Interviewer: What surface does this nanobody cover?

Designer: Mostly strands and loops on Rpa43, an RNA polymerase I subunit from Schizosaccharomyces pombe, where hydrophobic side chains lie among charged ones. All structures and outcomes here are computed, with no experimental confirmation.

Interviewer: The target is: MPDLSLYKQTVDLYLSIAPGHSRDPLNAIQEHMDSMILSKLPRINGIVLAYDNIRFLEKSAKVMYDSPFSFIWVRVDVLVFSPKKGDCLEGKINLVSPSHIGLLILGIFNASIPRKSIPKDWIFIEPDTTEEQGRWKTNDGNILEPGKDLEFVVDGIQREAGLTMVQGTLANS

The starting nanobody is: QVQLQESGGGLVQPGGSLRLSCAASGFTSRLFVDYWVRQAPEKGLEWVSTILGAIGLTYYKDSVKGRFTVSRDNAKNTLYLQMNSLKPEDAAQYYCARVSVPMSSETPKAYRGQGTQVTVSS

Numbering runs sequentially along each chain, swaps are in the binder, and the reference is the best design so far. Does L31→Y strengthen binding?

Designer: L31, in CDR1, nestles among target K8, A50, Y51, D52, D77, V78 and L79. No, predicted binding gets weaker. No reliable pose emerges, but tyrosine may be too bulky for that site.

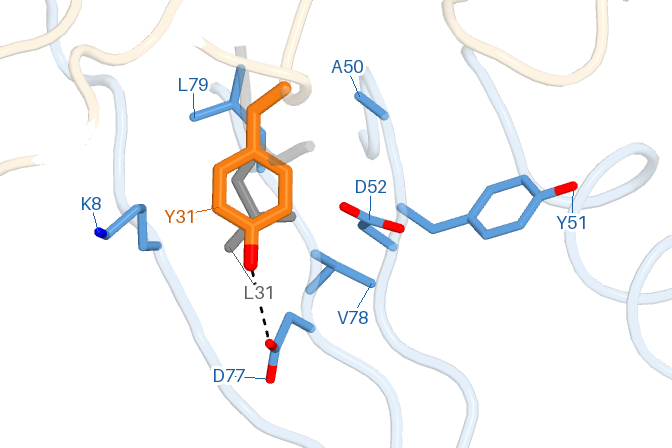
L31→Y, old side chain gray and new orange, with target residues including K8, Y51 and L79 in blue. Dashes in these pictures mark polar contacts in a single prediction; the text follows the consensus of the predictions, so the two can differ.

Interviewer: Is P108→L positive, negative or null for affinity?

Designer: P108, in CDR3, rests on target L6. Probably negative, the prediction suggests. The binder's placement is uncertain, so contacts offer no explanation.

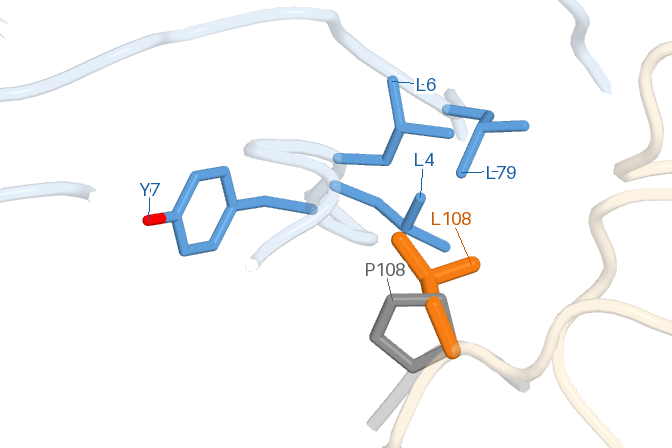
P108→L with target L4, L6, Y7 and L79.

Interviewer: Would A54→N disrupt binding?

Designer: A54, in CDR2, grazes target D34 and Y51. No, it enhances predicted binding and becomes the reference. Asparagine settles against Y51, so its extra reach plausibly helps.

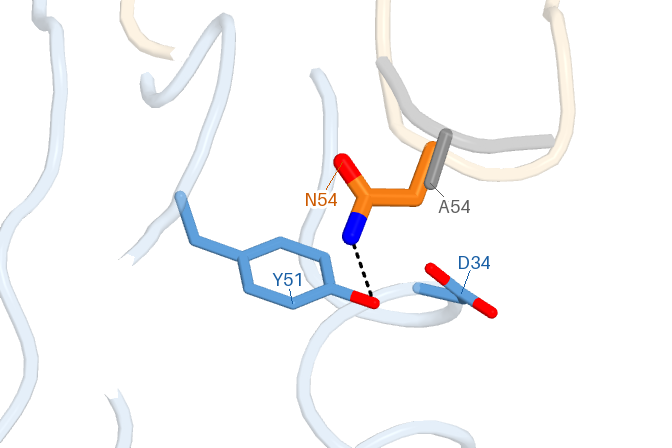
A54→N with target D34 and Y51.

Interviewer: Would a design with L57→K, E106→T and T107→K be preferred over the reference?

Designer: L57, in CDR2, leans on target I37; the CDR3 pair has no lasting contact. No, neither design is predicted to bind better. K57 shifts to target L38, T106 brushes target L6, Y7 and K8, and K107 finds no partner. Apparently little is gained overall.

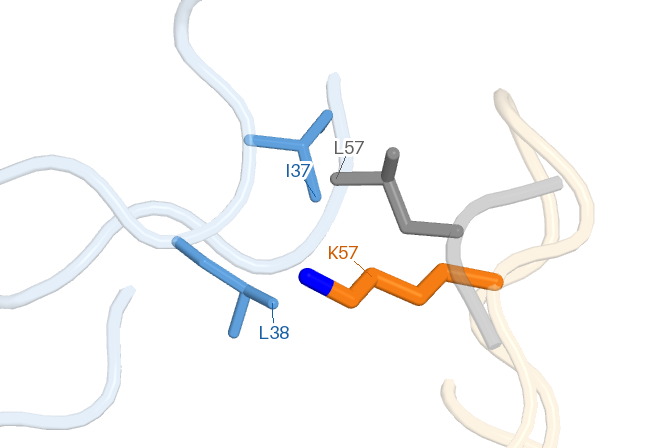
L57→K with target I37 and L38.

Interviewer: Does V101→F strengthen binding?

Designer: V101, in CDR3, just reaches target K8 and L79. No, modelled binding stays about the same, so valine remains. Phenylalanine lies against target Y7, K8 and L79, while K8 gains a hydrogen bond to binder S105 and a salt bridge to binder E106. Why these bring no benefit is unclear.

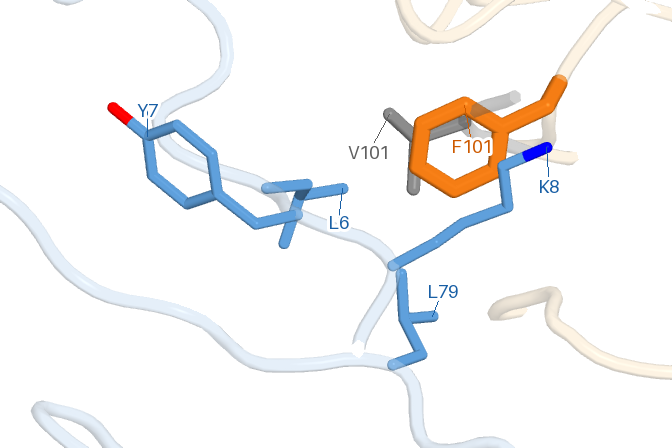
V101→F with target L6, Y7, K8 and L79.

Interviewer: How would you rate L31→K for affinity?

Designer: L31 occupies the site around target Y51 and L79. Strongly negative in the prediction, with no dependable pose. Burying a charge there, near target K8, is probably costly.

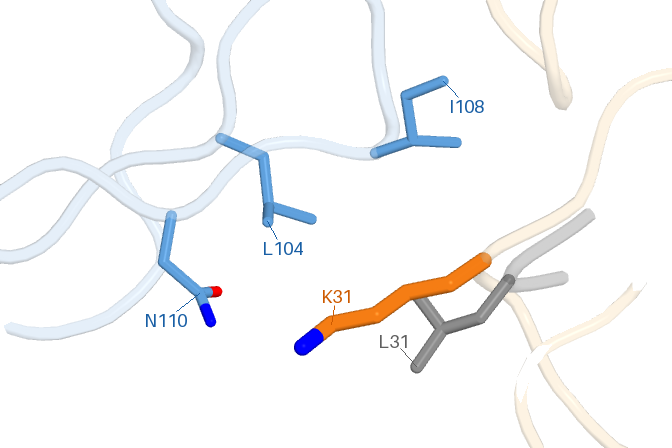
L31→K, the old binder overlaid on the new pose, with target L104, I108 and N110.

Interviewer: Would N54→F with V101→Y disrupt binding?

Designer: N54 rests on target Y51, and V101 skims target K8 and L79. Yes, predicted binding is severely disrupted, and the binder cannot be placed reliably. The rings may crowd the interface, but neither can be blamed alone.

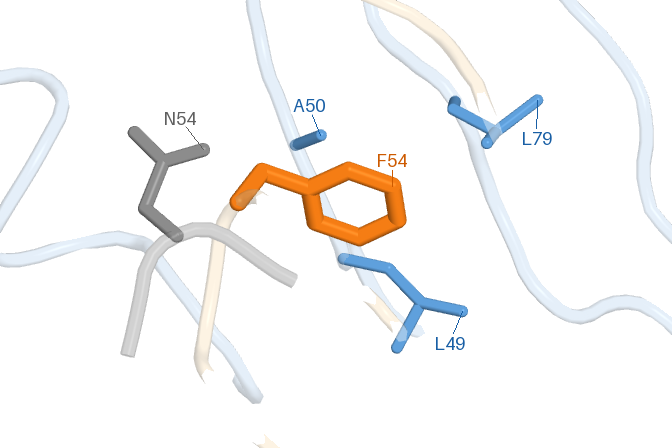
N54→F, the old binder overlaid on the new pose, with target L49, A50 and L79.

Interviewer: Would F32→P, N54→R and P108→A together be preferred over the reference?

Designer: F32, in CDR1, grazes target A50 and L79, N54 meets target Y51, and P108 now brushes target L4. No, the reference is predicted to bind better. R54 forms a salt bridge with target D34 and a hydrogen bond with Y51, while binder A108 and E106 pair backbones with target L6 and K8. But P32 loses contact, binder R30 loses its hydrogen bond to target D52, and binder L31 leaves target D77 and V78. Those CDR1 losses may outweigh the gains.

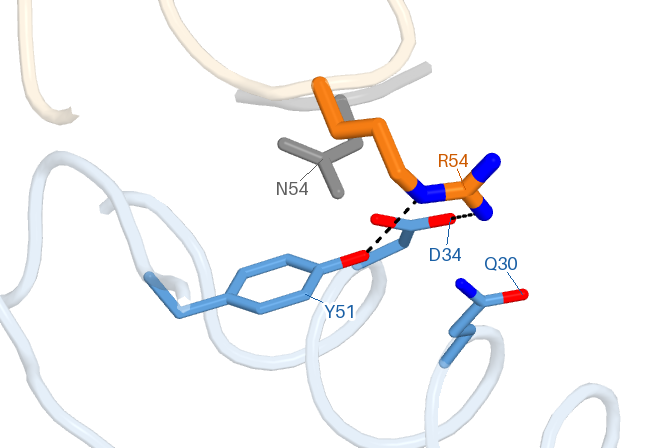
N54→R with target Q30, D34 and Y51.

Interviewer: Does N54→G strengthen binding?

Designer: N54 sits against target Y51. No, computed binding gets weaker. Glycine makes no steady contact, and although CDR3 gains contacts elsewhere, a side chain reaching Y51 seems worth more.

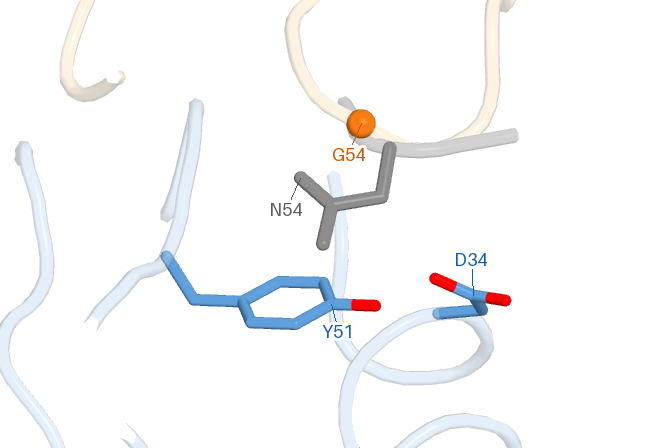
N54→G with target D34 and Y51.

Interviewer: Rate L31→F, T50→L and P108→F together for affinity.

Designer: L31 fills its site by target Y51, and P108 skims target L4. T50, in CDR2, hydrogen-bonds to the backbone of target L106 and touches I108. Strongly negative, by prediction. No trustworthy pose results; added bulk or the missing threonine hydroxyl could contribute.

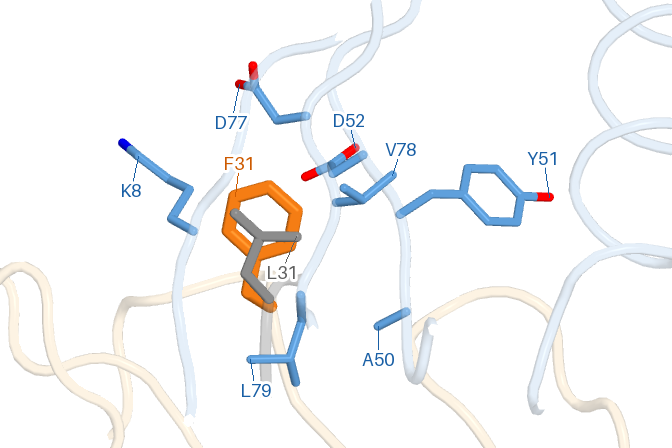
L31→F with target residues including K8, Y51, D52 and L79.

Interviewer: Would F32→M disrupt binding?

Designer: F32 lightly touches target A50 and L79. No, it enhances predicted binding and joins the reference. Methionine touches the same residues just as lightly, so contacts don't explain the gain.

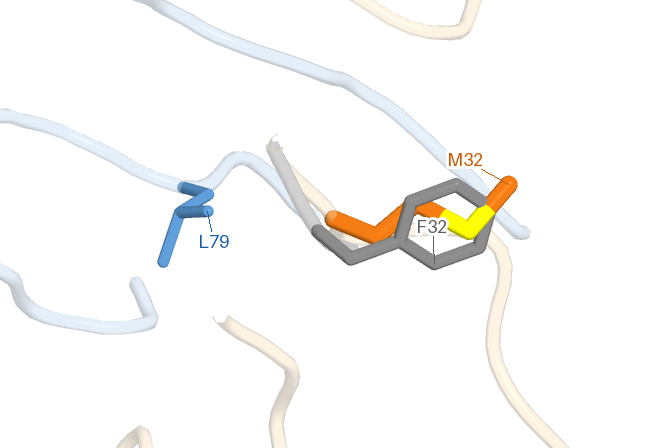
F32→M with target L79.

Interviewer: Would a design with R30→S, I55→G and P108→A be preferred?

Designer: R30, in CDR1, makes a backbone hydrogen bond to target D52. I55, in CDR2, lies on target D34 and I37, and P108 now rests on target L6, Y7 and L79. Yes, it is predicted to bind slightly better, and all three carry forward. S30 keeps the bond, G55 loses contact, and binder N54 loses a hydrogen bond to target Y51. Binder A108 and E106 again pair backbones with target L6 and K8. Alanine has the amide hydrogen that proline lacks, which may allow this pairing, though its contribution isn't isolated.

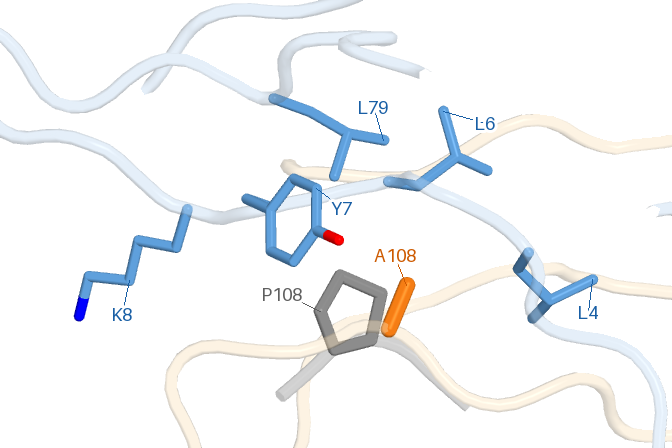
P108→A with target L4, L6, Y7, K8 and L79.

Interviewer: Do S30→N and V101→I strengthen binding?

Designer: S30 bonds to target D52, and V101 leans on target K8. Yes, modelled binding strengthens slightly, and both are kept. N30 preserves the bond, while I101 spans target Y7, K8 and L79. That coverage might help, but phenylalanine reaches the same residues without benefit, and either swap could be responsible.

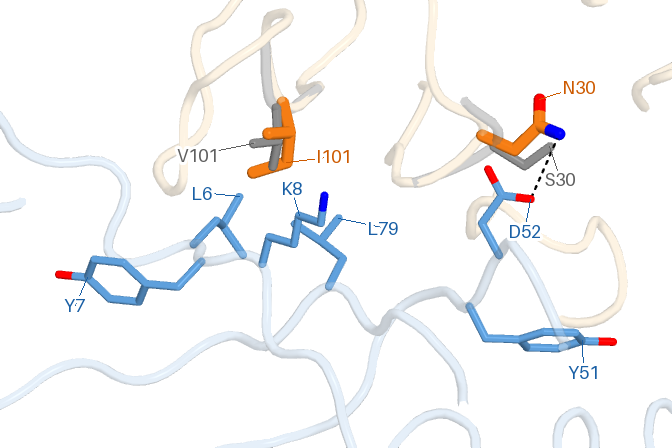
S30→N and V101→I with target residues including Y7, K8, D52 and L79.

Interviewer: How does L57→K alone rate for affinity?

Designer: L57 now covers target I37 and L38. Null, most likely, in the prediction, so leucine stays. Lysine touches I37 and hydrogen-bonds to its backbone, perhaps offsetting lost contacts with target L38, A50 and L104.

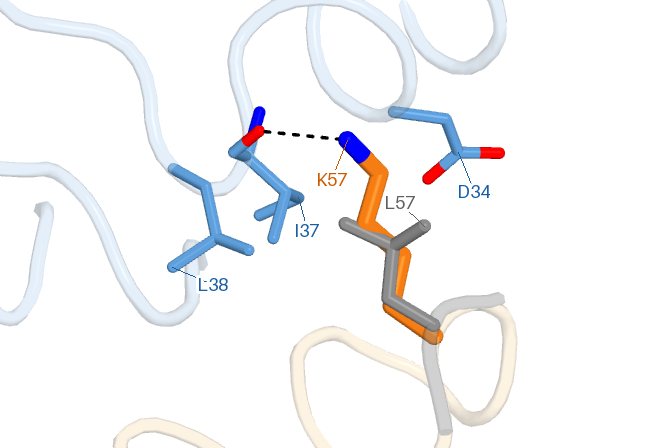
L57→K with target D34, I37 and L38.

Interviewer: Would E106→T with T107→K disrupt binding?

Designer: E106 pairs backbones with target K8, and T107 now rests on target Y7. No, they enhance predicted binding and enter the reference. T106 keeps the pairing, while K107 holds Y7 and adds a salt bridge to target D3. The same pair brings no gain in the earlier design with L57→K; perhaps lysine reaches D3 only once CDR3 lies along the target strand.

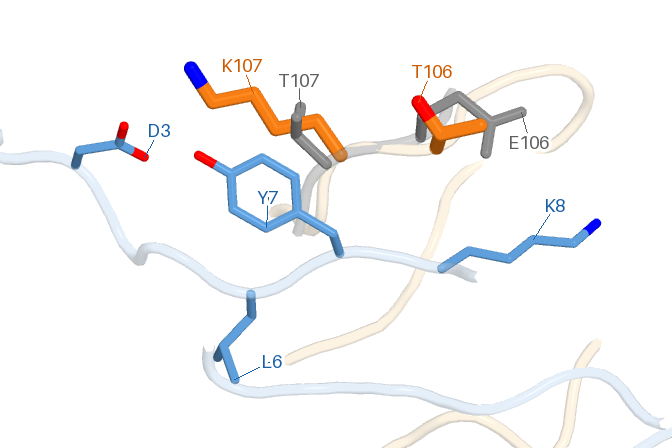
E106→T and T107→K with target D3, L6, Y7 and K8.

Interviewer: Which design ranks highest overall?

Designer: That one, predicted to bind far better than the start. It carries R30→N, F32→M, A54→N, I55→G, V101→I, E106→T, T107→K and P108→A.

Its sequence is: QVQLQESGGGLVQPGGSLRLSCAASGFTSNLMVDYWVRQAPEKGLEWVSTILGNGGLTYYKDSVKGRFTVSRDNAKNTLYLQMNSLKPEDAAQYYCARVSIPMSSTKAKAYRGQGTQVTVSS

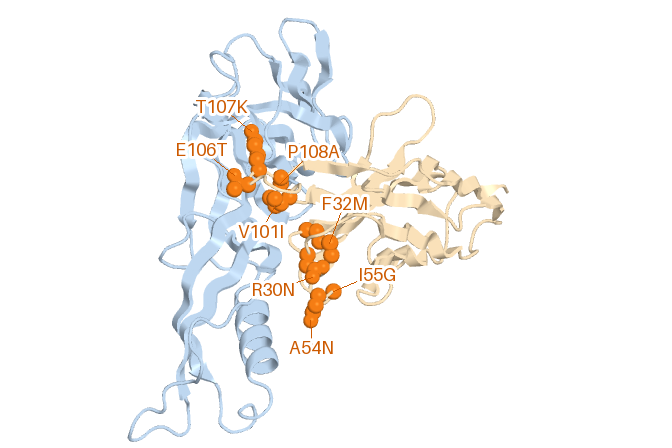
The whole final complex, target pale blue and binder pale orange, with side chains that differ from the start as orange spheres.

Interviewer: What does this target want from a binder?

Designer: The predictions favor leucine at binder position 31, seated by target Y51 and L79, with position 30 hydrogen-bonding to target D52. Methionine at 32 and asparagine at 54 each help individually. The best design also keeps binder L52 and L57 on hydrophobic target I37 and L38, binder T50 bonded to target L106, and framework L45 and W47 against target K92, though only 57 is varied alone, and it tolerates lysine.

In CDR3, the favored combination pairs backbones with target L6 and K8 through alanine at 108 and threonine at 106, with isoleucine at 101 and a lysine at 107 facing target D3. The predictions argue against aromatic residues or lysine at 31, glycine at 54, probably bulky residues at 108, and new contacts that come at the expense of CDR1's fit.